The target was a TNase-like domain-containing protein.

Target sequence: MKQVYTIFLILIISTCCIDNIKQIYSPPIESESALVIKVIDGDTIDILKSGKTERVRLVGIDTPEPYSKNNEKKWNGLPDSHLRRWGVNAFNYTHERVYRKEVNISYDAIQGQKDEFGRTLAYIYINDKNINLELVQNGYARVYTEKKSDLYLKLIEAETKAKINKVGLWNYSFQDN

Starting minibinder sequence: MNFLDLLDVLGLDPYDVRQDFLEANGYPPDDKPDDDENEGERIATYSEFNDAMDALYERVMRALQ

This is the structural model for those sequences.
């Protein structure tokens, strides 16, 4: 047991050393890094970046409201009670995925870097996975269609697949008497 | 684990809990369907609600030790 952990630790250190060497000799990556310090809901988080707290709104997507009334027309007529449950699920998913982790941030050229409420509009990444896209792919979010984003077509493709395959919040059967 | 997990275990609807929080703190109810016009008001009260619920969750968890 102890010898096995020692061998694994040595191997992990060796790969990290190679990665660290690349960072030392490579030009800086244009993405920004920040620590997630709070999750407000499925599409809204607080980050600590350069000693300052920023509220980030995940650009291009919309998660259901977990403790407020949802506009059913934005959600293909899905009932508010179903949407609020999936708002809770989206909060929990985002919390498990990003809370207390370092993320990379990139901005949307079309929507800009700030909304009218002073929130930072961003895509966030963990290990090169776009979390905004991941939420749509797994049925935790719809595409925000009120204003297009750089990734609008990719997000729509993911949403369409999630709806067809009844993934996440799209897993709902309407009933007629 | 978070306060929403606690509410689920207790069988409490987060919507109802939030309405009670708003009333207790003198805020108007948040009972209109979400749209872009009411988003600013919702943003302002979400953070305060989450902070209060996180604090309550931590107190409950400590009490169960």
């Amino acid at each position: 047991m102890k010898q096995v952990y020692t061998i694994f630790l040595i191997l992990i250190i060796s790969t990290c050393c190679i990665d660290n060497i690349k960072q030392i000799y490579s030009p800086p990556i244009e993405s920004e890094s920040a620590l997630v310090i709070k999750v407000i809901d499925g599409d809204t988080i607080d980050i600590l970046k350069s000693g300052k707290t920023e509220r980030v709104r995940l650009v291009g997507i919309d998660t259901p409201e977990p403790y407020s009334k949802n506009n059913e027309k934005k959600w293909n007529g899905l009932p508010d009670s179903h949407l609020r449950r999936w708002g809770v699920n989206a909060f929990n998913y985002t919390h498990e995925r990003v809370y207390r982790k370092e993320v990379n941030i990139s901005y949307d050229a079309i929507q800009g870097q700030k909304d009218e409420f002073g929130r930072t509009l961003a895509y966030i990444y963990i290990n090169d996975k776009n979390i905004n896209l991941e939420l749509v792919q797994n049925g935790y979010a719809r595409v925000y269609t009120e204003k297009k984003s750089d990734l609008y077509l990719k997000l729509i493709e993911a949403e369409t697949k999630a709806k067809i395959n009844k993934v996440g919040l799209w897993n709902y059967s309407f009933q007629d008497n | 684990m978070n306060f929403l997990d606690l509410l689920d275990v207790l069988g409490l609807d987060p919507y109802d809990v939030r309405q009670d929080f708003l009333e207790a703190n003198g805020y108007p109810p948040d009972d209109k369907p979400d749209d872009d016009e009411n988003e600013g008001e919702r943003i302002a009260t979400y953070s305060e609600f989450n902070d209060a619920m996180d604090a309550l969750y931590e107190r409950v968890m400590r009490a169960l030790q």

All structures and binding outcomes here were computed rather than measured, and could be mistaken.

## Round 1: I43R

I43R lowered the binder's predicted affinity, so the starting design remained the parent, the best design so far. Ile43, in helix 3, had rested against the target's Phe117 and Arg119. The variant could not be placed reliably, so repulsion between the new arginine and target Arg119 was only a possible cause.

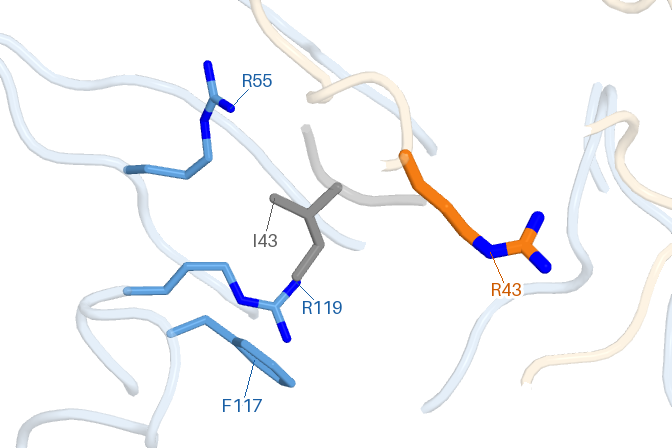
I43R overlaid on the parent's pose, with the old side chain in gray, the new one in orange and target Arg55, Phe117 and Arg119 in blue. These views use one predicted model apiece and draw its polar contacts as dashes; only those that persist from model to model count as bonds in the text.

## Round 2: D31K

Following D31K, the modelled complex was far less stable, and the replacement was dropped. Asp31, in a binder loop, had only grazed target Lys69. A positive charge beside that lysine may have been unfavorable, but the variant gave no dependable pose, and so faint a contact did not explain so large a loss.

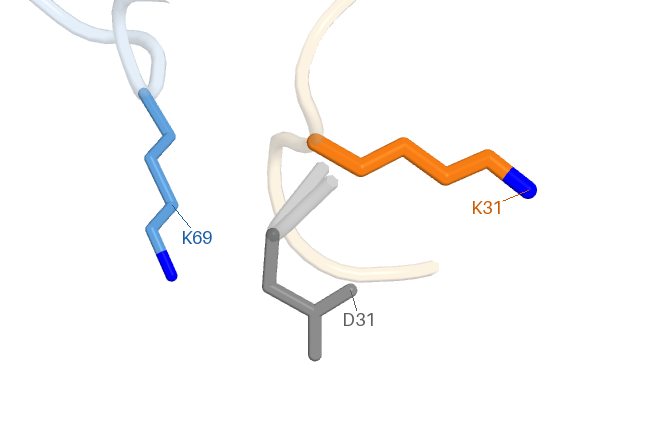
D31K overlaid on the parent's pose, with target Lys69.

## Round 3: L4H+I43A

Per the model, L4H+I43A greatly enhanced recognition of the target, and this variant became the parent. In helix 1, His4 kept the leucine's packing against target Tyr67, Val88 and Phe91, while its polar ring added a hydrogen bond to Tyr67. In helix 3, the small Ala43 gave up the isoleucine's packing against target Phe117 and Arg119.

Among other shifts, binder Glu39 gained a salt bridge to target Arg57, and binder Asp54 lost its bridge to target Lys38. The new hydrogen bond or the extra room at position 43 could have helped, but neither replacement was tested alone.

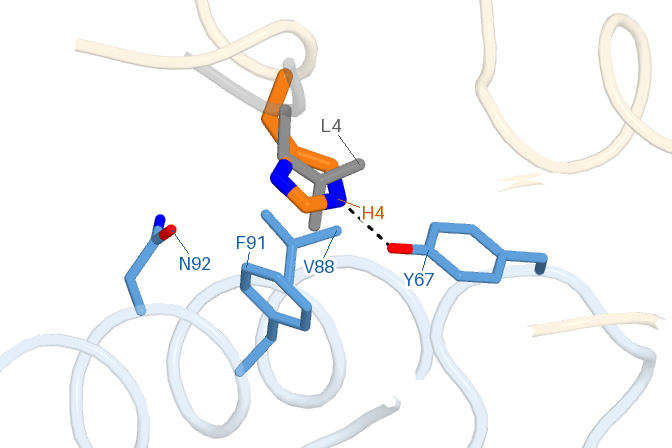
L4H with target Tyr67, Val88, Phe91 and Asn92.

## Round 4: Y15F+E39D

Y15F+E39D: a better predicted binder, and the next parent. Phe15, in helix 2, lay against target Tyr67, Ser68, Lys69 and Arg84 just as the tyrosine had, suggesting that the hydroxyl was dispensable. In helix 3, the shorter Asp39 stayed paired with target Arg57 and Arg119, left Phe117, and had Glu65 rather than Asp62 as its acidic neighbor. Binder Asp36 gained a hydrogen bond to target Tyr144, but other polar contacts were lost, and no single cause stood out.

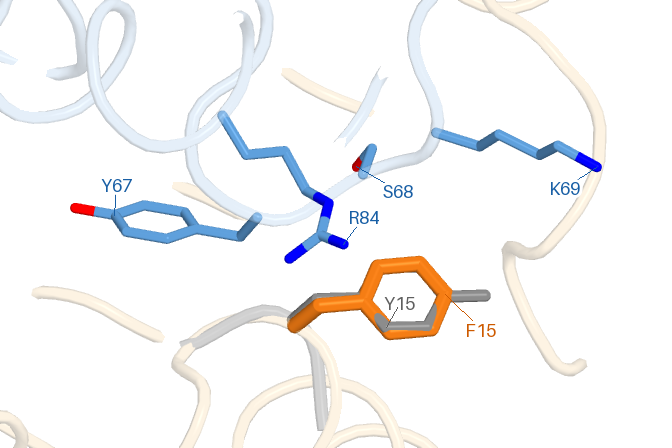
Y15F with target Tyr67, Ser68, Lys69 and Arg84.

## Round 5: R18Y

For R18Y, the predicted outcome was a gain of affinity, and the replacement was carried forward. Tyr18, in helix 2, lost the arginine's hydrogen bond to target Ser68 but still leaned on Tyr67. Binder Gln19 gained a hydrogen bond to the backbone of target Tyr67, and binder Arg42 gained packing and a salt bridge with target Glu65. The aromatic ring may have suited this target loop better and let other binder residues settle against it.

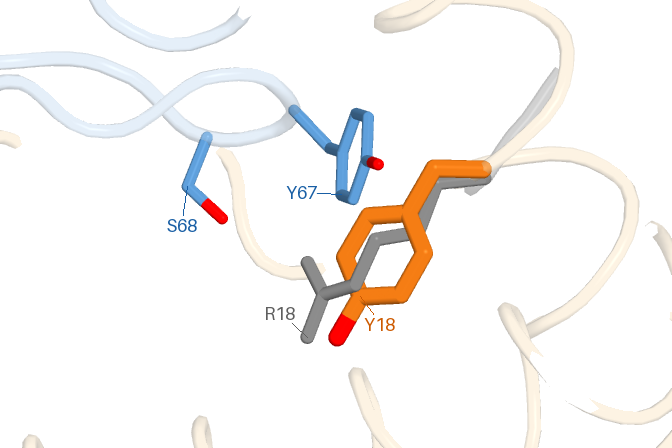
R18Y with target Tyr67 and Ser68.

## Round 6: A43E+A44D

A43E+A44D lowered the computed affinity and was not kept. Both helix 3 alanines had hardly reached the target. Glu43 formed a salt bridge with target Arg119 and a hydrogen bond with Thr44, while binder Asp44 paired with target Arg55. However, Glu43 also sat near the target's acidic Asp41 and Asp43, and binder Asp39 and Tyr46 lost their contacts with target Arg57 and Ile40, respectively. Repulsion and displacement plausibly outweighed the new bonds.

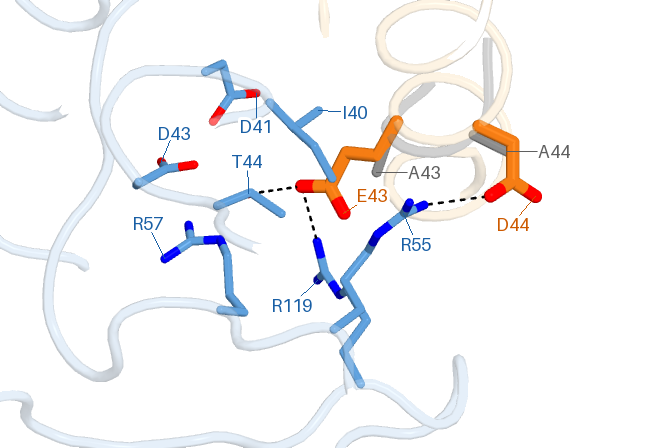
A43E+A44D with target Ile40, Asp41, Asp43, Thr44, Arg55, Arg57 and Arg119.

## Round 7: Y18T+D36F

Following Y18T+D36F, the complex was predicted to be much less stable, and the parent stood. Thr18 still touched target Tyr67 from helix 2, though with a smaller side chain. In the binder loop, Asp36 had made a salt bridge to target Lys74 and a hydrogen bond to Tyr144, whereas Phe36 merely lay against Tyr144. Losing those polar contacts, the ring at position 18, or both could have been responsible.

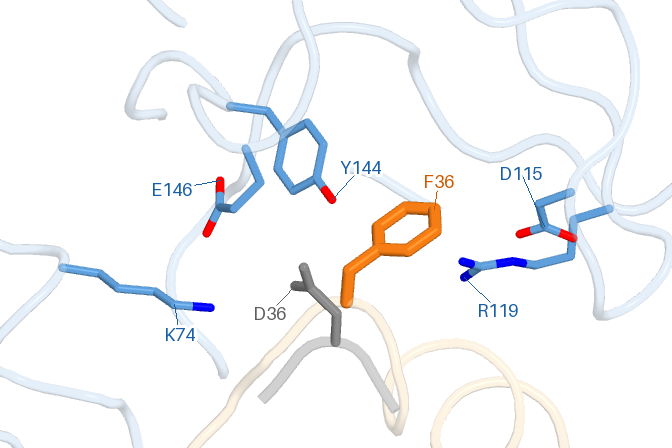
D36F with target Lys74, Asp115, Arg119, Tyr144 and Glu146.

## Round 8: N2H+G40D

Per the model, N2H+G40D probably impaired recognition, so it was set aside. Near the binder's N terminus, His2 traded the asparagine's hydrogen bond to target Asn92 for contacts with Phe91 and His95. In helix 3, Asp40 met target Phe117, which the glycine had only skimmed. The neighboring binder Asp39 lost its salt bridge to target Arg57, and binder Tyr46 left target Ile40, perhaps because helix 3 sat less well.

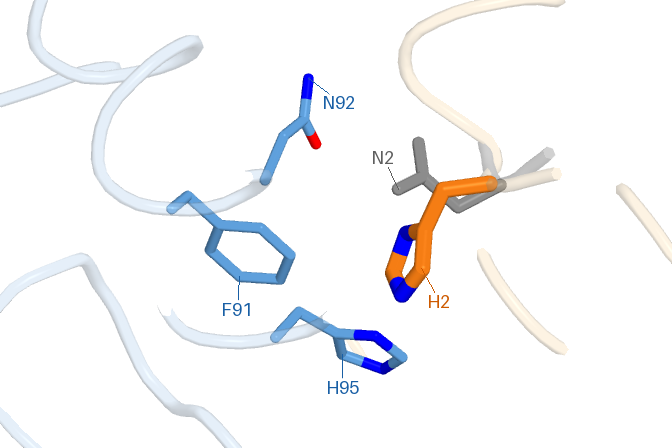
N2H with target Phe91, Asn92 and His95.

## Round 9: F15P+Y46W

F15P+Y46W: a far worse binder in the prediction, and no change of parent. Binder Phe15 had rested against target Ser68 and Arg84. From helix 3, Tyr46 had nestled among target Ile40, Asp41, Pro66 and Tyr67, hydrogen bonding to Glu65 and Ser68. No trustworthy pose emerged, but proline could have distorted helix 2, and tryptophan is bulkier than tyrosine and lacks its hydroxyl.

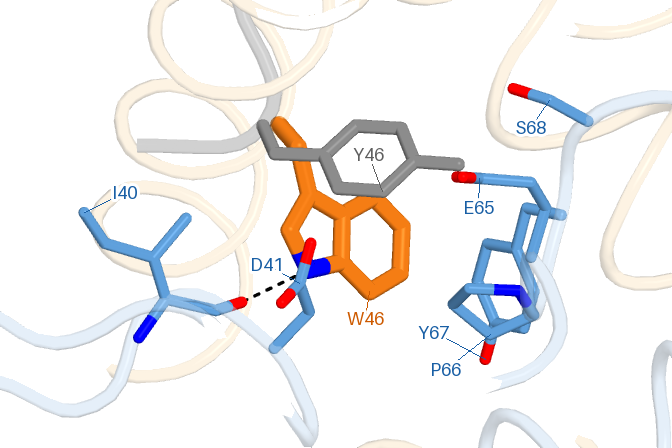
Y46W with target Ile40, Asp41, Glu65, Pro66, Tyr67 and Ser68.

## Round 10: R42E+N50D

For R42E+N50D, the predicted outcome was a large loss of affinity, and both helix 3 replacements were discarded. Glu42 kept a hydrogen bond to target Ser68 but put a like charge beside Glu65, where the arginine had made a salt bridge. Binder Asp50 bonded to target Tyr67 instead of the backbone of Ile40. The charge reversal seemed the likelier cause, although it was not isolated.

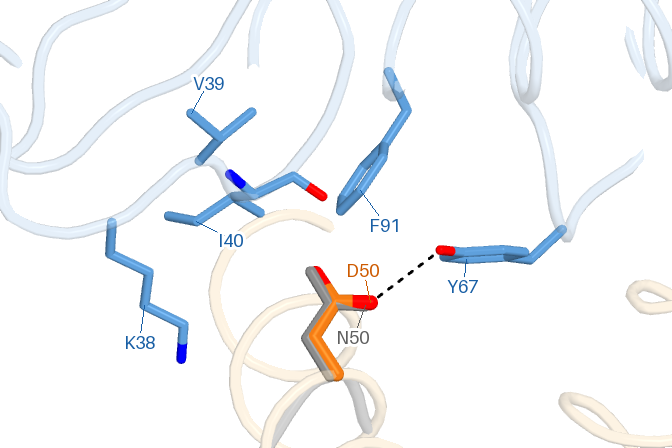
N50D with target Lys38, Val39, Ile40, Tyr67 and Phe91.

## Round 11: N2R+F15W

N2R+F15W sharply lowered the expected affinity, and the parent was retained. Binder Asn2 had hydrogen bonded to target Asn92, and binder Phe15 had contacted target Ser68 and Arg84. Both new side chains were larger and may not have fitted, but the variant's placement was too uncertain to tell.

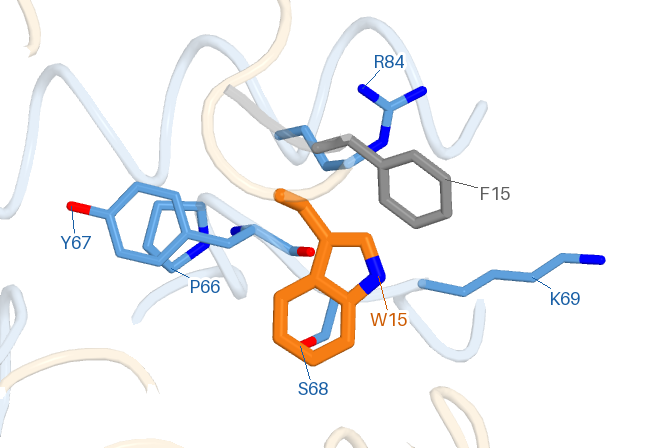
F15W overlaid on the parent's pose, with target Pro66, Tyr67, Ser68, Lys69 and Arg84.

## Round 12: D34Q+D36L

Following D34Q+D36L, the computed complex was far less stable, and neither loop replacement was kept. Asp34 had touched target Glu65 and Asn70 and shared a backbone hydrogen bond with Lys69. The variant had no reliable pose to inspect. As with phenylalanine in round 7, leucine at binder position 36 could not supply the aspartate's polar bonds to target Lys74 and Tyr144, a possible common cause.

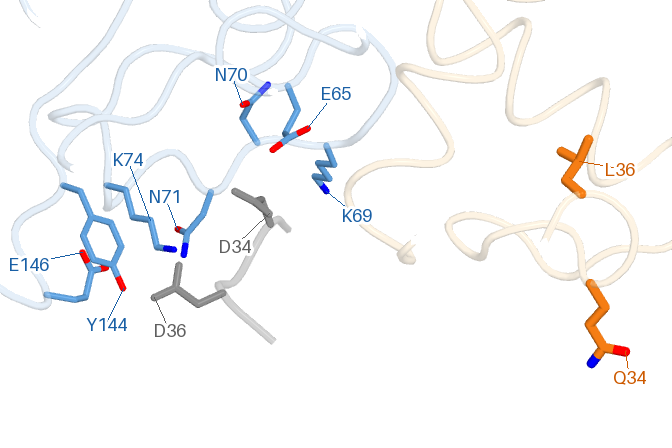
D34Q+D36L overlaid on the parent's pose, with target Glu65, Lys69, Asn70, Asn71, Lys74, Tyr144 and Glu146.

## Round 13: H4Y+A44Y

Per the model, H4Y+A44Y severely impaired recognition, and it was dropped. Binder Tyr4 reproduced the histidine's contacts, and binder Tyr44, like the alanine, only brushed target Arg55, so the local contacts did not explain the loss. Elsewhere, binder Gln19 lost its bond to target Tyr67 and binder Tyr46 came off target Ile40, hinting that added bulk had shifted the fit.

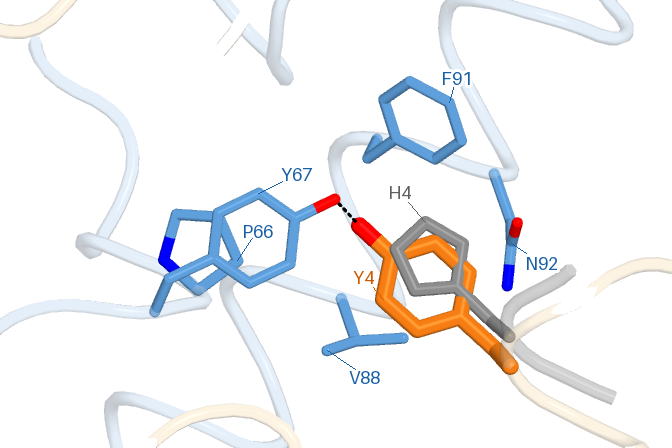
H4Y with target Pro66, Tyr67, Val88, Phe91 and Asn92.

## Round 14: D30G+Y46L

D30G+Y46L: a worse predicted binder, which left the parent in place. In the binder loop, Gly30 lost the aspartate's hydrogen bond to target Ser68. In helix 3, Leu46 still met target Ile40 and Tyr67 but lacked the tyrosine's hydrogen bonds to Glu65 and Ser68. Binder Arg42 also let go of target Ser68, so a looser hold on that serine may have contributed.

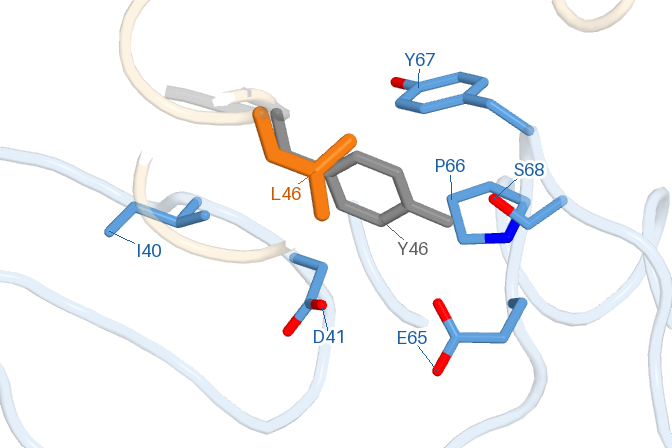
Y46L with target Ile40, Asp41, Glu65, Pro66, Tyr67 and Ser68.

## Round 15: D35K

For D35K, the predicted outcome was essentially no change in affinity, and the parent stayed. Asp35, in the binder loop, had scarcely reached target Lys74, and the new lysine found no lasting partner. Binder Asp34 lost its contacts with target Glu65 and Lys69 at no evident cost, perhaps because it also escaped the like charge of Glu65.

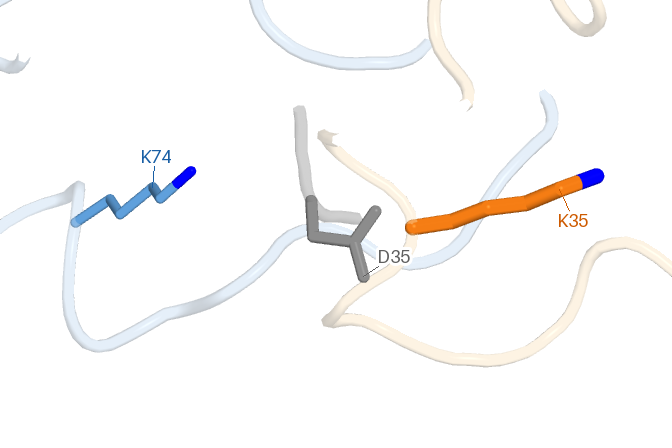
D35K with target Lys74.

## Final design

The best design came from round 5 and carried L4H+Y15F+R18Y+E39D+I43A. It was predicted to bind far better than the starting design, with a confidently modelled interface.

Final sequence: MNFHDLLDVLGLDPFDVYQDFLEANGYPPDDKPDDDENDGERAATYSEFNDAMDALYERVMRALQ

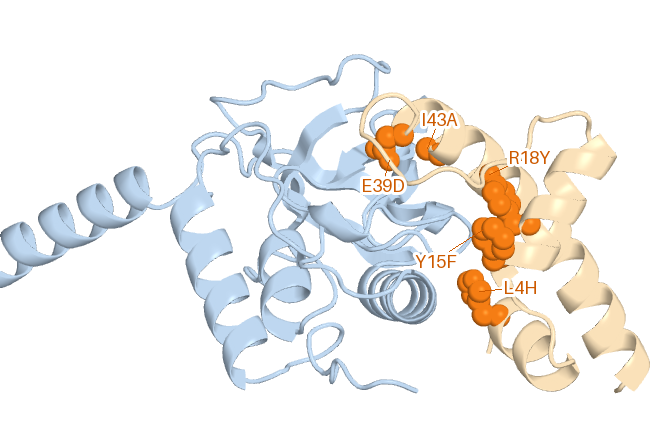
The final complex, with the target in pale blue, the binder in pale orange and side chains that differ from the start as orange spheres.

The predictions favored a binder that surrounded the target loop from Glu65 to Lys69, especially Tyr67. Binder rings carried much of this interface: histidine at position 4, phenylalanine at 15, and tyrosine at 18 and 46. Tyr46 combined hydrogen bonds with packing against target Ile40, a contact that several poorer variants lost.

Around those rings, the favored binder had complementary charges: Asp36 for target Lys74, Asp39 for target Arg57 and Arg119, and Arg42 for target Glu65. Binder Asp13 and Asp51 paired with target Arg84 and Lys38, respectively, but were never varied. Position 43 fared best small and uncharged.

The predictions argued against a long charged side chain at binder position 43 and against lysine at 31. They also disfavored variants with a hydrophobic residue at 36, an acid at 42, larger rings at 4, 15 or 46, proline at 15 or leucine at 46, though these came only from paired replacements and were less certain lessons.